Substitutions in a nanobody designed against a LysR family regulator

The target is a LysR family transcriptional regulator from Bacillota.

Target sequence: MELRQLSYFTTIVNEGNISQAAKKLNISQPPLSHQMKLLEAELGVTLFERGSRHIRLTPAGKTFYDRALAILDLSQTARTELTAQKQEIQGVVRLGIISSAVDL

Starting nanobody, numbered sequentially along the chain: QVQLVESGGGLVQAGGSLRLSCAASGSVSSIIVEGWYRQAPGKERELVAAILSEDGFTYYADSVKGRFTISRDNAKNTVYLQMNSLKPEDTAVYYCAALVKGRKSAYWGQGTQVTVSS

In silico complex, binder last:
Amino acid sequence: MELRQLSYFTTIVNEGNISQAAKKLNISQPPLSHQMKLLEAELGVTLFERGSRHIRLTPAGKTFYDRALAILDLSQTARTELTAQKQEIQGVVRLGIISSAVDL
Amino acid sequence: QVQLVESGGGLVQAGGSLRLSCAASGSVSSIIVEGWYRQAPGKERELVAAILSEDGFTYYADSVKGRFTISRDNAKNTVYLQMNSLKPEDTAVYYCAALVKGRKSAYWGQGTQVTVSS
């Protein structure tokens, strides 16, 4: 499973429309749809209700959305902390609160 | 508020196995997700596995899927990474990380070296 697949899934849900999600992700709709089929196959569940005019999540899809957000948040927070810590180290003098790292 | 201590790293031959441990202490009930990162020399850190506290759902990067298993012992507040069929490309410093509810930054361990010889 790739973090990209989780990001694609959450973007589709947030936009409510695959076409709008594809535009936001700057890719075409066929590869986006393909990646969602691969994700569903890996999870062994259906994430989207079939036959809906709008994007609607199955119960498994709602559960997986929360899981995907948690995993993506962990990934994003690690990247953000490394950037903030690098900026602090490069500063000559810093008064006040610095960006939190584990050690502070 | 949360401290993470890794153990179990070392030198192993290709094809071998290691089990990493990440013992958590402090405000452990607030942890929502824990993960293992690795960083090889000259590479960025990559998330290789994660486990959610609420329901035990696991994430694996494709590079380790089928070889690595993440698990949690709630009684010991310890997360394990069982690493099987190790390859030289698995050589890295392995870091445990945890997110807690309401906090935007992760807690990190100091890292443990894993070296896989050919």

All structures and effects on binding described here come from calculation rather than experiment.

Step 1 makes two substitutions in the starting nanobody, D55->T/L99->I. D55, in CDR2, forms a salt bridge with target R67, and L99, in CDR3, lies against target D73, L74 and T77. The pair is predicted to be strongly deleterious. The variant cannot be placed reliably on the target, so its contacts are unknown. Losing the charge at 55 is a plausible cause, but this step cannot separate the two substitutions.

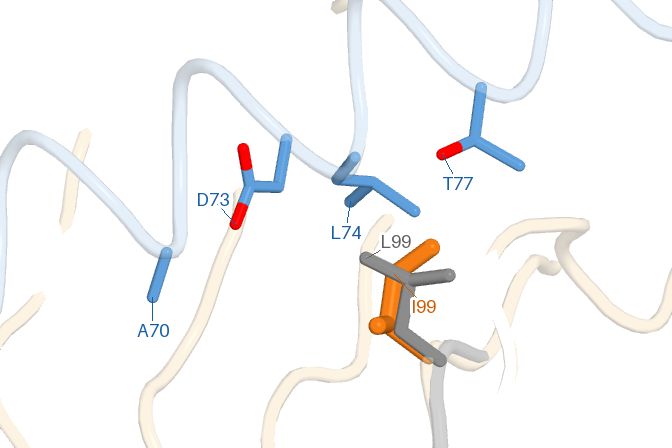
L99->I overlaid on the starting pose near target A70, D73, L74 and T77, with the old side chain gray, the new one orange and target residues blue. Only one of the repeated predictions is pictured each time, with dashes for its possible hydrogen bonds; the description keeps to bonds found in a majority of the models.

Step 2 returns to the starting design and makes I32->K in CDR1, where the isoleucine has no consistent contact with the target. The calculation favors the change. K32 forms a salt bridge with target D73, and elsewhere binder L47 meets target S75 and binder W108 rests against target E81. The gain probably comes from giving an idle position a charge that complements its neighbor. This variant becomes the parent, the best design so far, on which further substitutions are made.

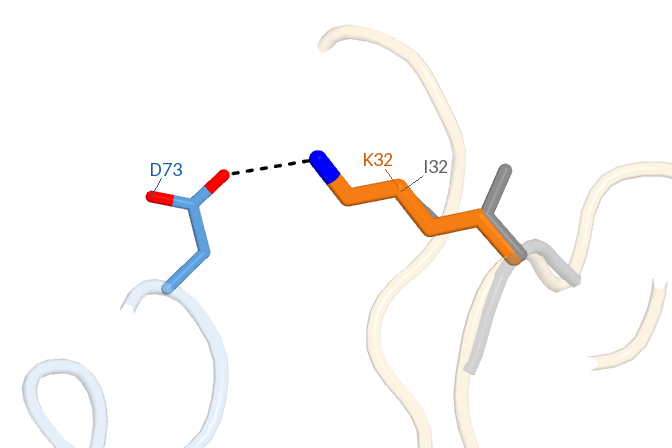
I32->K beside target D73.

Step 3 makes D55->T alone, replacing the aspartate that pairs with target R67. The result is expected to be a weaker binder than the parent. Threonine only grazes R67, and binder L47 loses its contact with target S75. A neutral hydroxyl is likely a poor replacement for a carboxylate facing arginine, and D55 stays.

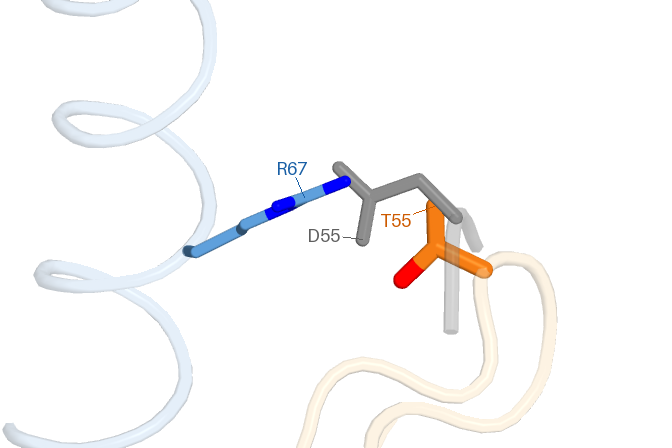
D55->T beside target R67.

Step 4 is Y59->D in CDR2. The tyrosine sits against target M1, L3 and I71, a nonpolar patch where the start of the chain meets a helix. This substitution is computed to be highly unfavorable, and no dependable model of the complex emerges. Aspartate presumably fails twice over, removing a broad ring and bringing a charge to a surface that cannot replace the water around it.

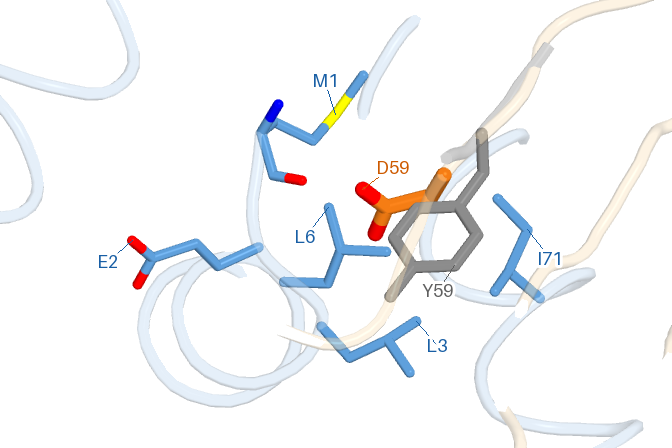
Y59->D with target M1, E2, L3, L6 and I71.

Step 5 changes both of these neighboring CDR2 aromatics: F57->D/Y59->F. F57 contacts target L43, F64, R67 and I71, while Y59 covers target M1, L3 and I71. The calculation strongly disfavors the pair and yields no trustworthy pose. Putting a charge in place of F57 is the more drastic chemistry, since Y59->F removes only a hydroxyl, but neither effect is isolated here.

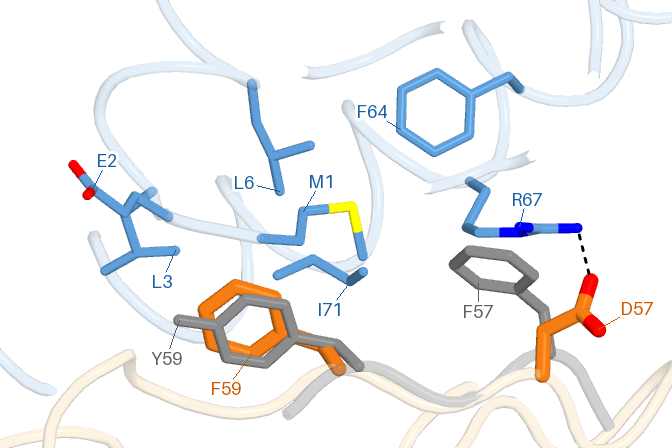
F57->D/Y59->F with target M1, L3, F64, R67 and I71 among the residues drawn.

Step 6 moves to CDR3 with R103->N/S105->A. Binder R103 has no lasting target contact, and S105 only brushes target T77 and E81. The pair is predicted to be neutral. N103 also finds no partner, and A105 just reaches T77. Both side chains seem too peripheral for these changes to matter, and the parent is kept.

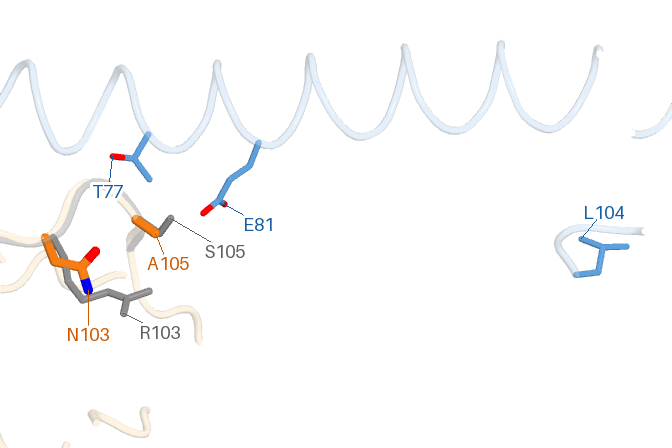
R103->N/S105->A with target T77, E81 and L104.

Step 7 is E34->D/F57->D. E34, in CDR1, lightly touches target L74, and F57 lies against target L43, F64, R67 and I71. This variant is expected to be a much weaker binder, and its position on the target is uncertain. Both variants carrying D57 have now fared badly, which points toward a need for the ring, although each includes a second substitution.

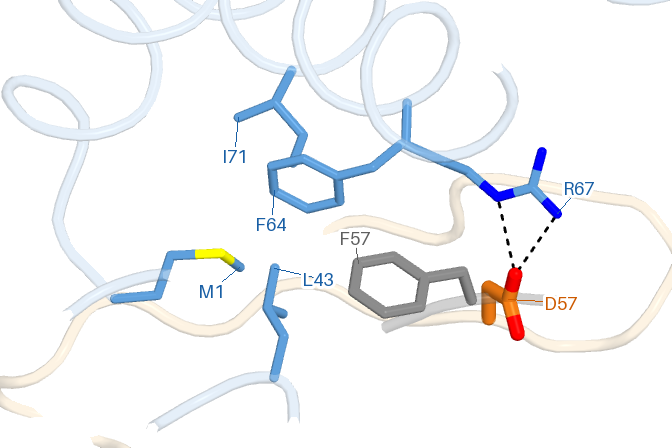
F57->D with target M1, L43, F64, R67 and I71.

Step 8 makes V33->R in CDR1, where the valine contacts target A70 and L74. The substitution is computed to be unfavorable. R33 keeps those contacts and forms a salt bridge with target D73, but binder K32 loses its own bridge to D73 and binder F57 loses target I71. The two positive side chains may be competing for one carboxylate. A new salt bridge has to be weighed against whatever it displaces.

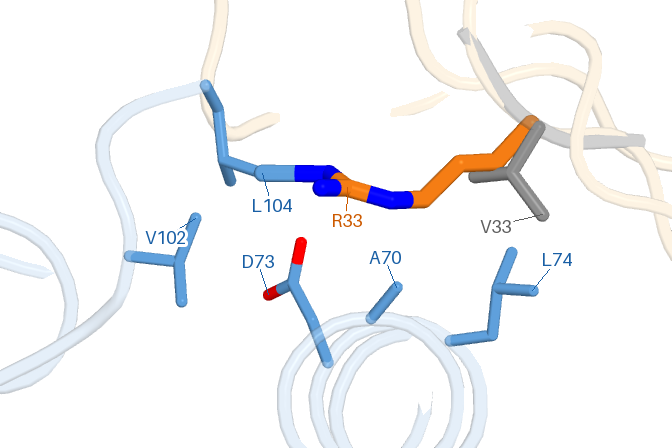
V33->R, with the parent overlaid on the new pose, near target A70, D73 and L74.

Step 9 is A106->L in CDR3, replacing an alanine that rests against target T77. It is predicted to be beneficial. Leucine reaches target L74, T77, A78 and E81, and its backbone hydrogen-bonds to E81. Covering successive turns of the helix with a larger nonpolar side chain apparently outweighs the packing lost by binder V33, L47 and W108 against target A70, S75 and E81, respectively. The parent now carries K32 and L106.

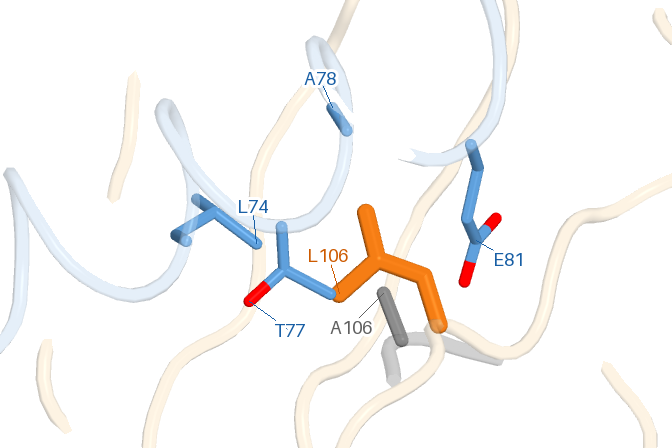
A106->L with target L74, T77, A78 and E81.

Step 10 combines F57->W/L99->V. In this parent, F57 touches target F64, R67 and I71, and L99 touches target D73 and L74. The calculation favors neither variant nor parent. W57 keeps the phenylalanine's contacts and adds target M1, while V99 keeps L74 but loses D73. Binder V33 regains target A70, and binder Y60 forms a backbone hydrogen bond with M1. The substitutions could be individually harmless or could cancel, and neither is carried forward.

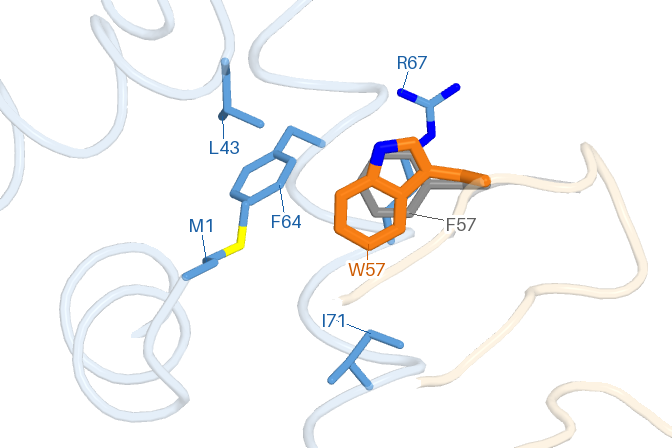
F57->W with target M1, L43, F64, R67 and I71.

Step 11 makes K104->R in CDR3, where the lysine has only glancing contact with target T77 and E81. The predicted effect is neutral. Arginine skims the same residues, as might be expected for a swap that preserves charge at the edge of the interface. The parent keeps K104.

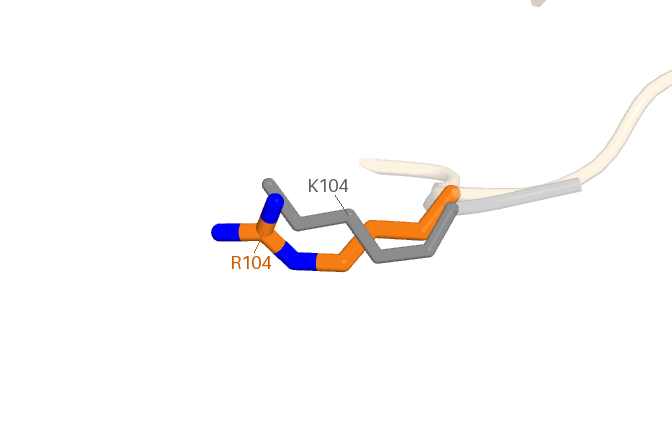
K104->R, with no target residue near enough to be drawn.

Step 12 is V33->I/E34->M in CDR1. V33 now leans on target L74, which E34 scarcely reaches. The pair is computed to be favorable. I33 spans target A70, I71 and L74, whereas M34 has no persistent target contact. The contacts suggest that the extra carbon of isoleucine fills nonpolar space along the helix, but removing the charge at 34 may also contribute, and the credit cannot be divided. Both substitutions join K32 and L106 in the parent.

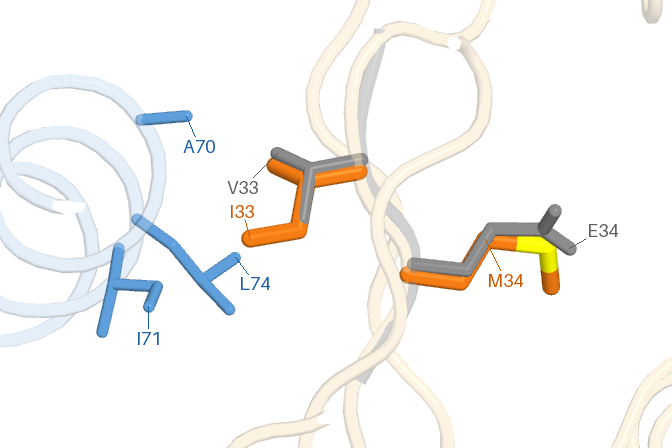
V33->I/E34->M with target A70, I71 and L74.

Step 13 makes F57->W by itself, at the ring that contacts target F64, R67 and I71. The variant is expected to bind about as well as the parent. Tryptophan again adds target M1, and binder Y60 again bonds to the M1 backbone. Binder Y59 gains target L6, while binder I33 loses target A70. The site seems to accept a larger aromatic without rewarding it, so F57 remains.

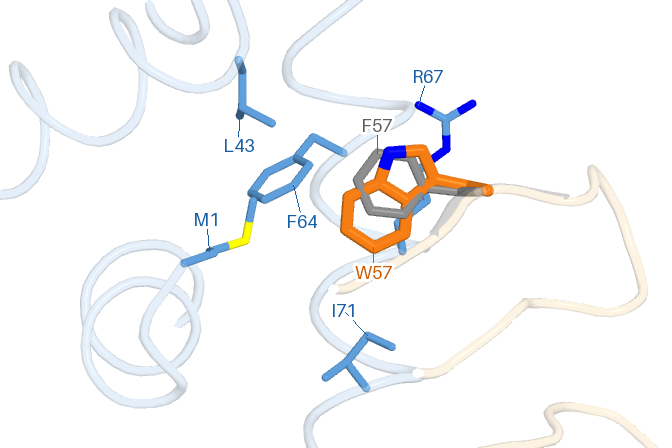
F57->W near target M1, L43, F64, R67 and I71.

Step 14 is R103->Y, at a CDR3 position with no stable target contact. It is predicted to be neutral and is not retained. The tyrosine does not engage the target either, and the backbone bond between binder Y60 and target M1 appears without evident benefit. Together with the earlier asparagine variant, this suggests that the side chain at binder position 103 matters little.

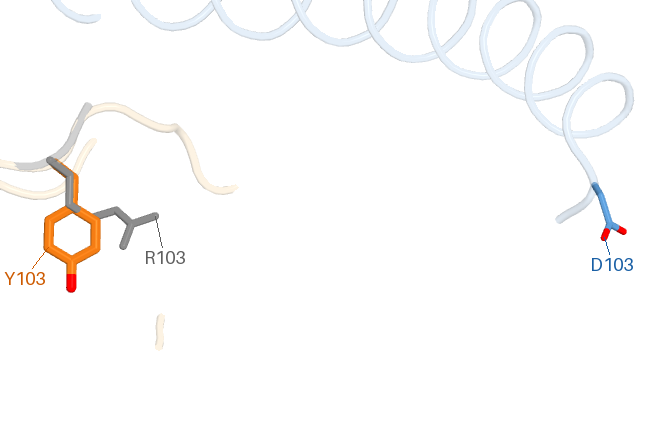
Binder R103->Y near target D103.

Step 15 makes L106->V. The leucine lies along target L74, T77, A78 and E81, with a backbone hydrogen bond to E81. The calculation finds little to choose between them. Valine keeps that bond and all the packing except against E81. Elsewhere contacts are traded: binder Y59, Y60 and L99 gain some, while I33 and L47 lose some and Y37 loses its hydrogen bond to target L74. Valine probably covers enough of the helix to serve, but the parent keeps L106.

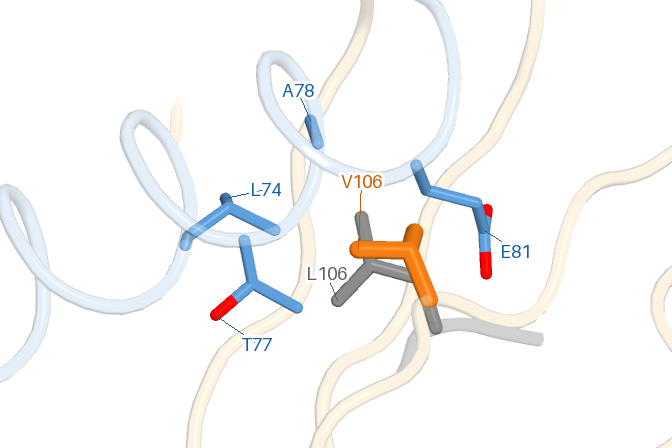
L106->V with target L74, T77, A78 and E81.

Step 16 makes L99->I alone, replacing the leucine that meets target D73 and L74. This is predicted to be deleterious. Isoleucine keeps both contacts and adds target T77, so the contacts do not explain the result. Branching near the backbone is not a sufficient explanation either, because valine shares it and is tolerated alongside W57 in step 10. Each substitution from step 1 has now been disfavored separately, though on later parents.

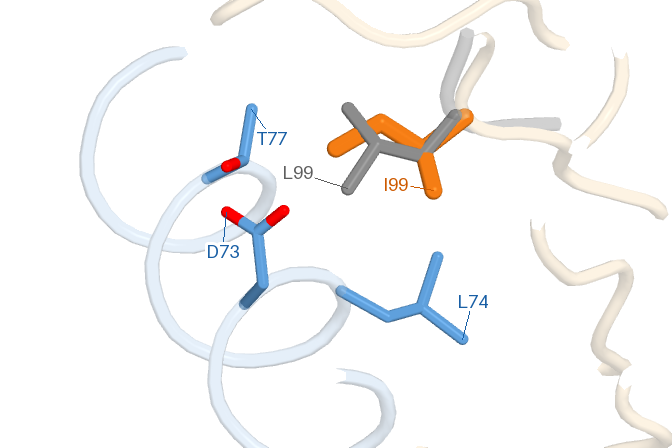
L99->I with target D73, L74 and T77.

Step 17 is A50->Y/S105->N. A50, in CDR2, is marginally in touch with target L74, as S105 is with target T77 and E81. The pair is disfavored by the calculation. N105 stays peripheral, while Y50 presses against target I71, L74 and S75, and binder Y59 gains a hydrogen bond to the backbone of target L3. However, binder Y37 loses its hydrogen bond to L74, binder L47 loses L74, and binder I33 loses target A70. The bulky ring may crowd its neighbors, though a cost from N105 cannot be excluded.

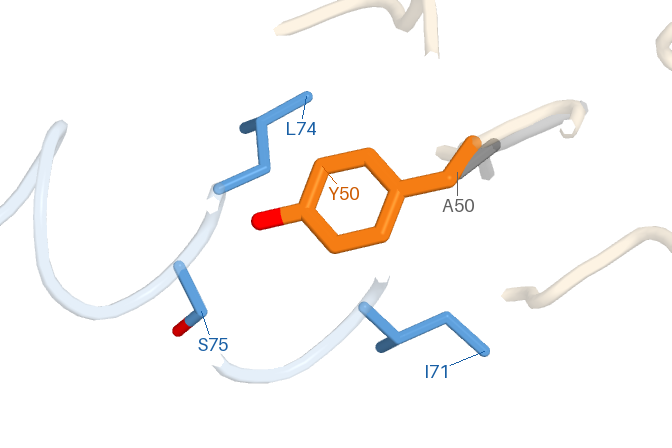
A50->Y with target I71, L74 and S75.

Step 18 makes F57->I, replacing the ring set against target F64, R67 and I71. The variant is expected to be a far weaker binder. Isoleucine retains only R67, and binder Y59 loses its hydrogen bond to the backbone of target M1. Since tryptophan is tolerated here and isoleucine is not, hydrophobicity alone appears insufficient. The position probably needs the reach and flat face of an aromatic ring, which also fits the aspartate variants.

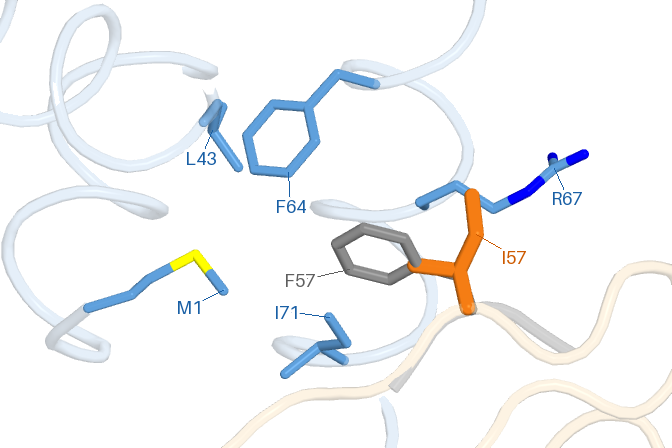
F57->I with target M1, L43, F64, R67 and I71.

The best design overall is the parent from step 12, carrying I32->K/V33->I/E34->M/A106->L. It is predicted to be a much stronger binder than the starting nanobody, and its interface is modelled with confidence.

Final sequence: QVQLVESGGGLVQAGGSLRLSCAASGSVSSIKIMGWYRQAPGKERELVAAILSEDGFTYYADSVKGRFTISRDNAKNTVYLQMNSLKPEDTAVYYCAALVKGRKSLYWGQGTQVTVSS

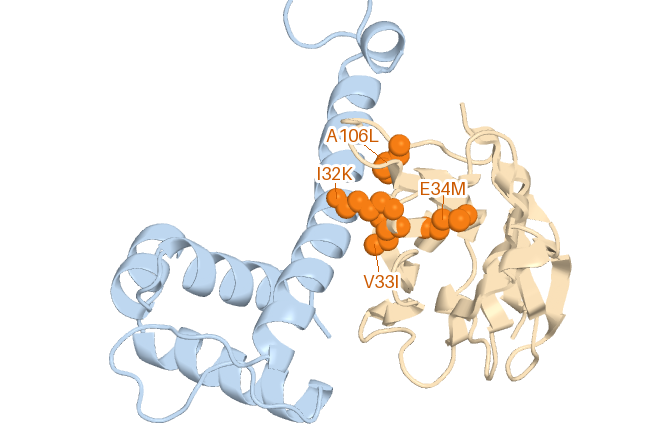
The final complex, with the target pale blue, the binder pale orange and the side chains that differ from the start as orange spheres.

The predictions favor a binder that covers the target helix from R67 to E81 with well-fitted nonpolar side chains, especially around I71 and L74. Binder L52, I33 and L99 supply much of this cover, along with a medium-sized aliphatic residue at 106, where leucine and valine perform alike. Framework Y37 and W108 add packing and hydrogen bonds in the model, though they, like L52, are never substituted. Position 57 calls for an aromatic, phenylalanine or tryptophan, against target F64, R67 and I71, and tyrosine at 59 suits the patch formed by target M1, L3 and I71.

Around this core, the predictions favor complementary charges: binder K32 facing target D73 and binder D55 facing target R67. The model also pairs binder K65 with target E42 and binder E44 with target K86, although no step tests these. Binder positions 103 to 105 offer no gain with the residues tried. The changes to avoid are aspartate in place of either CDR2 aromatic at 57 or 59, isoleucine at 57 or 99, loss of the charge at 55, arginine at 33 next to K32, and possibly a bulky residue at 50. Added contacts do not by themselves improve predicted binding, particularly when they come at the expense of existing ones.